Researcher: The target is an archaeal dihydroneopterin aldolase, with this sequence: MKLNEIELKAKKYFFKDVTDRDRAIFEGAITLGAIFHQYVGTPIKNDLKILEALEKSIELTMSCQPYIEKVEAKIISSKLKSGEHSYDYSELKGENLVIKVVSKYGKVRVHSGIKYIPELDFPLMYIESIEE

The starting nanobody, numbered sequentially along its chain, is: QWQLVESGGGLVQAGGSLRLSCTASGFASPPLLMAWYRQTAGNEREWVAFIAINGAAEYAKSVKGRFTISRDNAKNTVYLQMNSLKPEDTAVYYCATLGRPVETGILDLYWGQGTPVTVSS

Modeller: All structures and binding outcomes here come from computation rather than measurement.

Researcher: What happens with Pro30→Ile in the binder's CDR1 loop and Arg100→Met in CDR3?

Modeller: Predicted affinity is about the same, so the starting design remains the parent, the best design so far. Position 30 has no stable contact either way, and methionine loses only arginine's glancing touch on target Thr42 and Pro43. Elsewhere, binder Leu107 gains contact with target Pro43 and Leu54, while binder Trp111 leaves target Lys49.

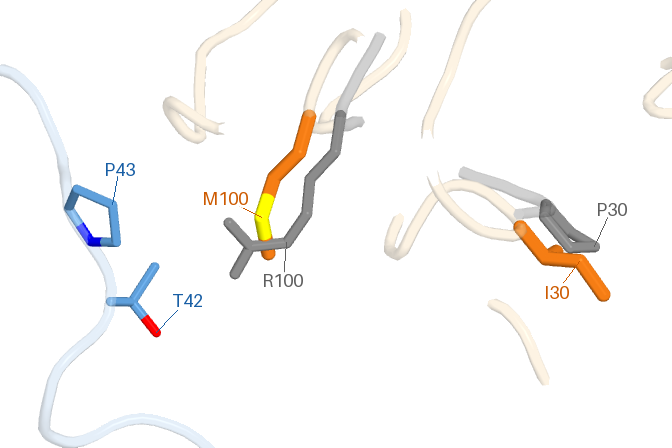
Arg100→Met and Pro30→Ile, with old side chains in gray, new ones in orange, and target Thr42 and Pro43 in blue. These views use one predicted model apiece and draw its polar contacts as dashes; the description keeps to bonds found in a majority of the models.

Researcher: And Leu107→Lys in CDR3?

Modeller: This mutant is expected to be a far weaker binder and is dropped. Leucine rests against target Thr42, whereas lysine yields no reliable binding pose. Its contacts are therefore unknown, but burying a charge here may be costly.

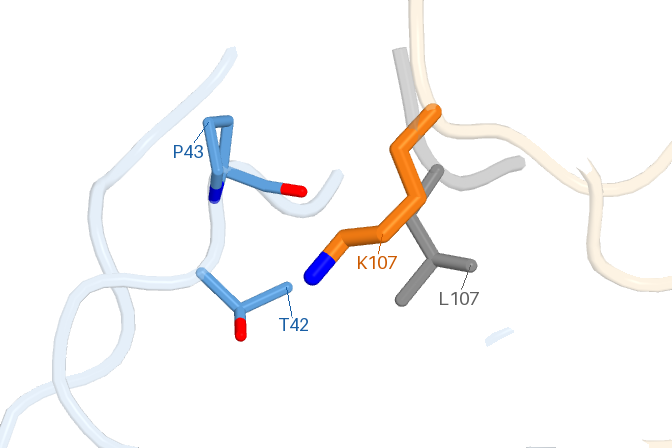
Leu107→Lys laid onto the parent's pose, with target Thr42 and Pro43.

Researcher: What about Phe50→Gln with Asn54→Ile, both in CDR2?

Modeller: Predicted affinity falls, and the parent stays. Phenylalanine lies against target Lys56, while glutamine only grazes it and target Leu60. Isoleucine settles against target Thr61 and Cys64, which asparagine hardly reaches. Losing the ring against lysine's hydrocarbon stem may outweigh that gain, though the two effects cannot be separated.

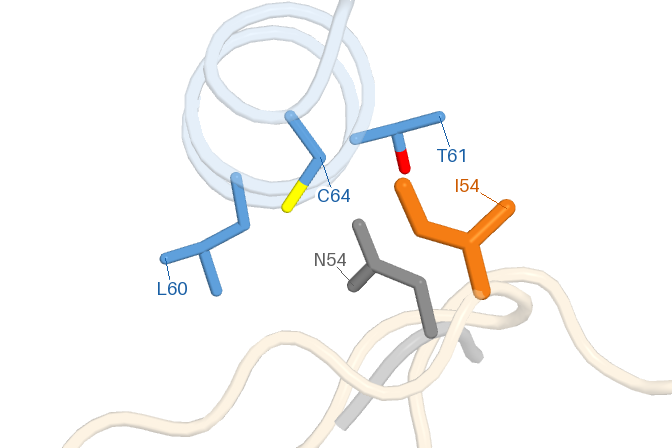
Asn54→Ile with target Leu60, Thr61 and Cys64.

Researcher: How does Glu58→Thr in CDR2 fare?

Modeller: It outperforms the parent in silico and replaces it. Glutamate forms a salt bridge with target Lys56 but also sits near the like charge of target Glu59. Threonine gives up the bridge and keeps the contact with target Leu60, while binder Leu107 gains target Leu54. Shedding the charge may be worth more than the bridge.

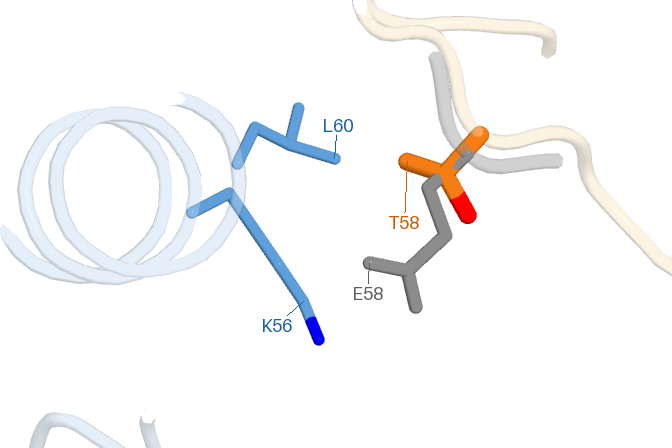
Glu58→Thr with target Lys56 and Leu60.

Researcher: What does Ile106→Val do in CDR3?

Modeller: Predicted affinity hardly moves, so isoleucine stays. Both branched side chains lean on target Tyr89, suggesting that this contact does not need the extra carbon.

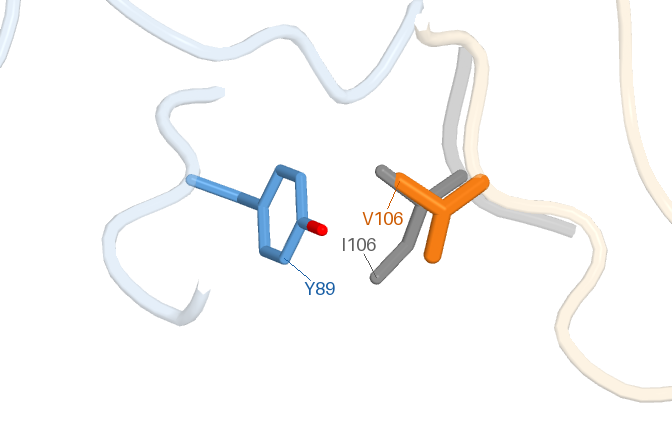
Ile106→Val with target Tyr89.

Researcher: And Ala56→Ser in CDR2?

Modeller: It matches the parent in silico and is not kept. Serine preserves the contact with target Leu60 and adds a hydrogen bond to its backbone. That bond may merely repay the cost of taking the hydroxyl out of water.

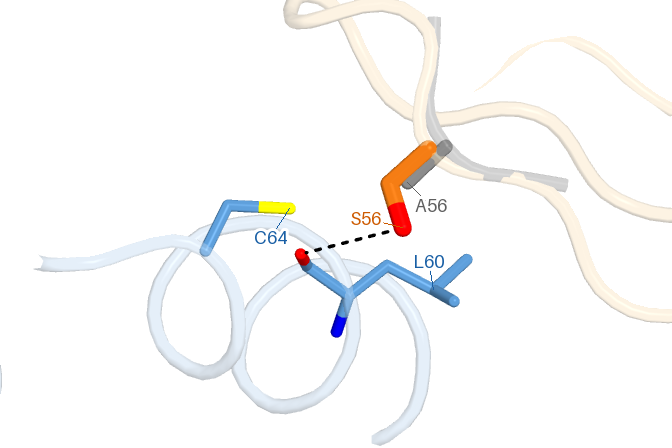
Ala56→Ser with target Leu60 and Cys64.

Researcher: What comes of Leu109→Val in CDR3?

Modeller: The substitution is expected to reduce affinity, so leucine stays. The side chain's contact shifts from target Lys49 to Ile50. Valine may be too short to fill the same space, and new contacts elsewhere, including binder Leu33 against target Lys56, apparently do not compensate.

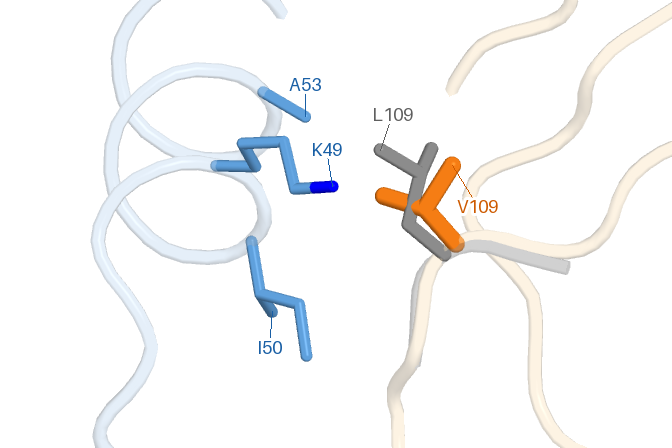
Leu109→Val with target Lys49, Ile50 and Ala53.

Researcher: How about Pro101→Ser with Asp108→Glu, both in CDR3?

Modeller: Predicted affinity rises, and this mutant becomes the parent. Position 101 makes no lasting contact before or after. Glutamate keeps aspartate's salt bridge to target Lys45, and binder Ile106 now also reaches target Ile44. A longer acid or a freer backbone might let the loop settle better, but neither substitution can take the credit alone.

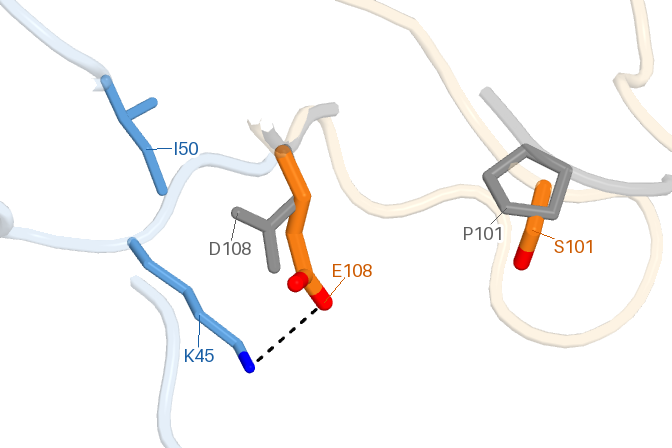
Asp108→Glu and Pro101→Ser with target Lys45 and Ile50.

Researcher: What of Thr58→Val in CDR2 with Leu107→Ile in CDR3?

Modeller: Expected affinity is much the same, and neither is kept. Valine meets target Leu60 as threonine does, so the hydroxyl seems dispensable. Isoleucine retains target Thr42 and the backbone hydrogen bond to target Pro43 that leucine makes in this parent, but loses target Ile44 and Leu54. Elsewhere, binder Glu44 gains a salt bridge to target Lys49, and binder Asn54 leaves target Thr61.

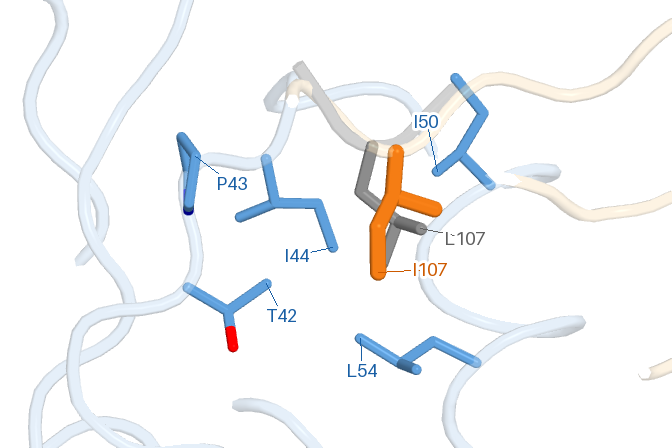
Leu107→Ile with target Thr42, Pro43, Ile44, Ile50 and Leu54.

Researcher: And Leu32→Glu in CDR1 with Leu109→Tyr in CDR3?

Modeller: The pair underperforms in silico and is dropped. Binder Leu32 only skims the target, whereas glutamate hydrogen-bonds to target Ser57. Tyrosine contacts target Ala53 instead of Lys49. Valine at 109 also loses Lys49, which suggests that contact matters, though the new charge at 32 could share the blame.

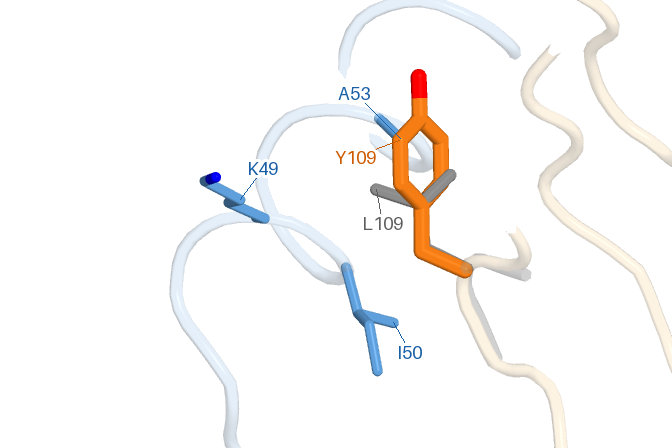
Leu109→Tyr with target Lys49, Ile50 and Ala53.

Researcher: What happens with Leu33→Trp in CDR1 and Phe50→Tyr in CDR2?

Modeller: Predicted affinity falls sharply, so the parent stands. Tryptophan keeps leucine's contacts with target Ala53 and Ser57 and adds a hydrogen bond to the Ala53 backbone. Tyrosine still meets target Lys56, though binder Trp111 loses target Lys49. These contacts do not explain so large a fall; extra bulk against the target helix is one possibility.

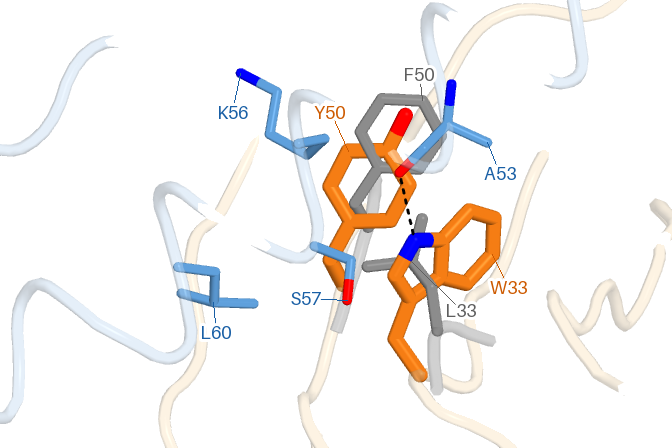
Leu33→Trp and Phe50→Tyr with target Ala53, Lys56, Ser57 and Leu60.

Researcher: How does Ile53→Ser in CDR2 do alongside Ile106→Val in CDR3?

Modeller: This mutant is expected to be a stronger binder and becomes the parent. Serine loses a faint touch on target Thr61. Valine holds target Ile44 and Tyr89 and adds Pro43 and Lys45. In the binder's framework, Glu44 gains a salt bridge to target Lys49, and Trp47 a hydrogen bond to target Glu52. Valine alone makes no clear difference in an earlier parent, so the gain may depend on serine, the combination or the changed background.

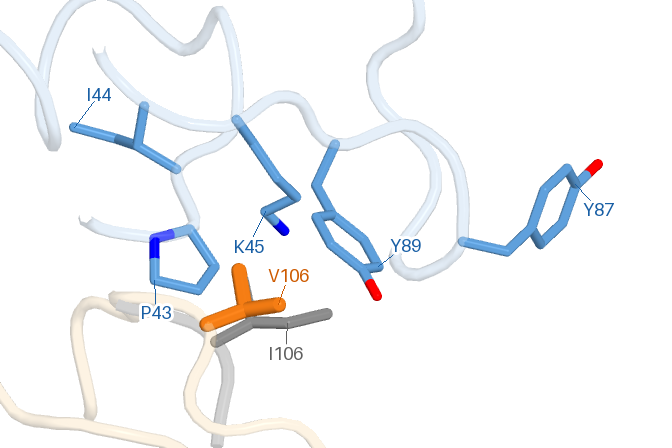
Ile106→Val with target Pro43, Ile44, Lys45, Tyr87 and Tyr89.

Researcher: What about Ala28→Thr in CDR1?

Modeller: Computed affinity stays level, and alanine remains. Neither residue has a persistent contact with the target, which probably explains the indifference.

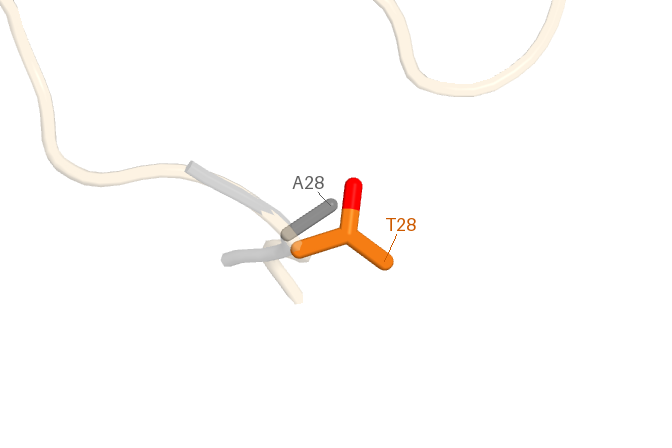
Ala28→Thr, with no target residue close enough to draw.

Researcher: And Ala57→Tyr in CDR2 with Leu107→Phe in CDR3?

Modeller: The mutant performs like the parent in silico and is not adopted. Position 57 only brushes target Leu60 either way. Phenylalanine keeps target Thr42 and Leu54 but loses Ile44 and the backbone bond to Pro43. Its broader nonpolar surface may offset those losses.

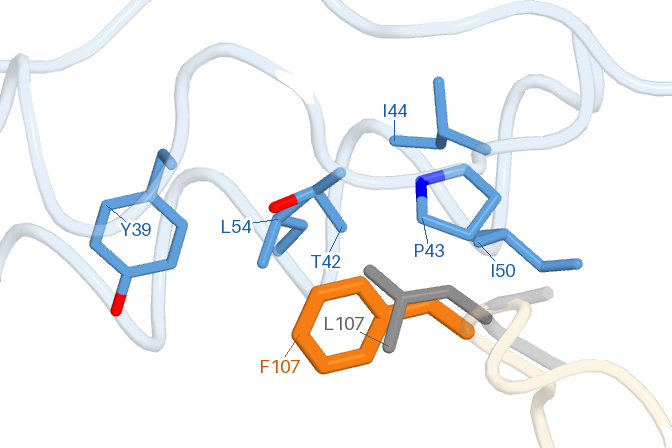
Leu107→Phe with target Tyr39, Thr42, Pro43, Ile44, Ile50 and Leu54.

Researcher: What does Ala57→Ser do in CDR2?

Modeller: It is expected to leave affinity about unchanged, so the parent stays. Serine, like alanine, scarcely reaches target Leu60, consistent with a tolerant position at the rim.

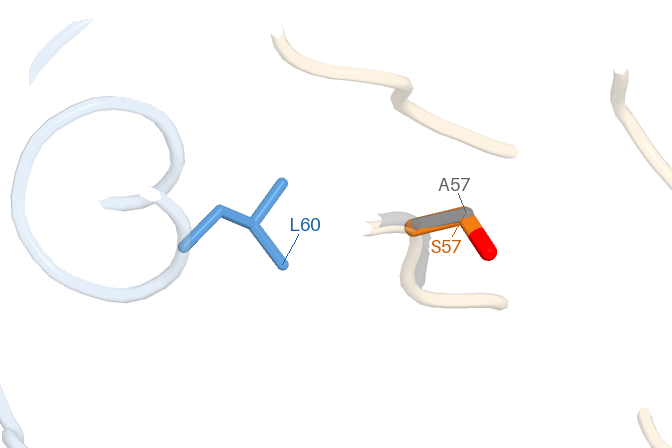
Ala57→Ser with target Leu60.

Researcher: How does Asn54→Glu in CDR2 fare?

Modeller: Predicted affinity holds steady, and asparagine is retained. Its contact with target Thr61 gives way to a light touch on Thr61 and Cys64, so close packing here seems to contribute little.

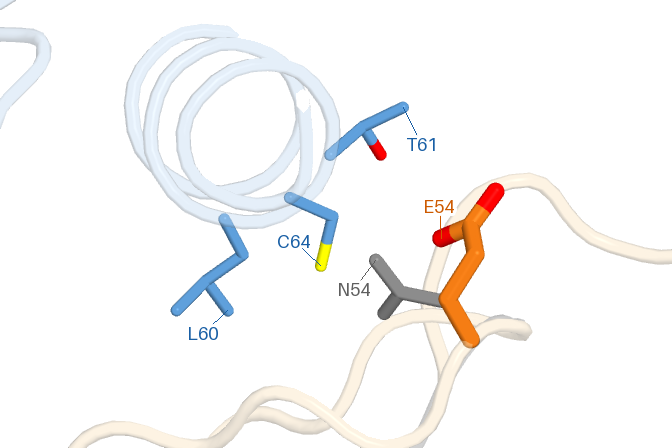
Asn54→Glu with target Leu60, Thr61 and Cys64.

Researcher: Which design is best overall?

Modeller: The one carrying Ile53→Ser, Glu58→Thr, Pro101→Ser, Ile106→Val and Asp108→Glu. It far outperforms the starting design in silico, with a confidently predicted interface. Its sequence is: QWQLVESGGGLVQAGGSLRLSCTASGFASPPLLMAWYRQTAGNEREWVAFIASNGAATYAKSVKGRFTISRDNAKNTVYLQMNSLKPEDTAVYYCATLGRSVETGVLELYWGQGTPVTVSS

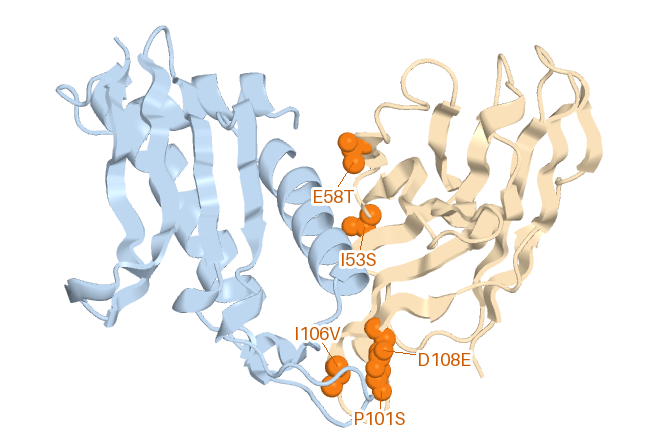
The final complex, with the target in pale blue, the binder in pale orange and side chains that differ from the start as orange spheres.

Researcher: What does this target want from a binder?

Modeller: The predictions favor nonpolar packing with charge pairs alongside it. In CDR3, that means a branched hydrophobic residue at 106 against target Ile44 and Tyr89, and a hydrophobic one at 107 against target Thr42, where leucine, isoleucine and phenylalanine all appear acceptable. An acid at binder 108 pairs with target Lys45, and leucine at 109 covers target Lys49 and Ile50.

Along the target helix, the favored design sets binder Leu33 and Leu98 against target Ala53, binder Phe50 against target Lys56, and small uncharged residues at binder 52, 56 and 58 around target Leu60. The binder's framework supports these with Glu44 and Trp111 at target Lys49, and Trp47 at target Glu52.

The predictions disfavor lysine at binder 107, valine at 109 and glutamate at 58. They also caution against Phe50→Gln, Leu109→Tyr and enlarging 33 and 50 together, though that evidence comes only from paired substitutions. An added hydrogen bond is not by itself a reason to expect higher affinity.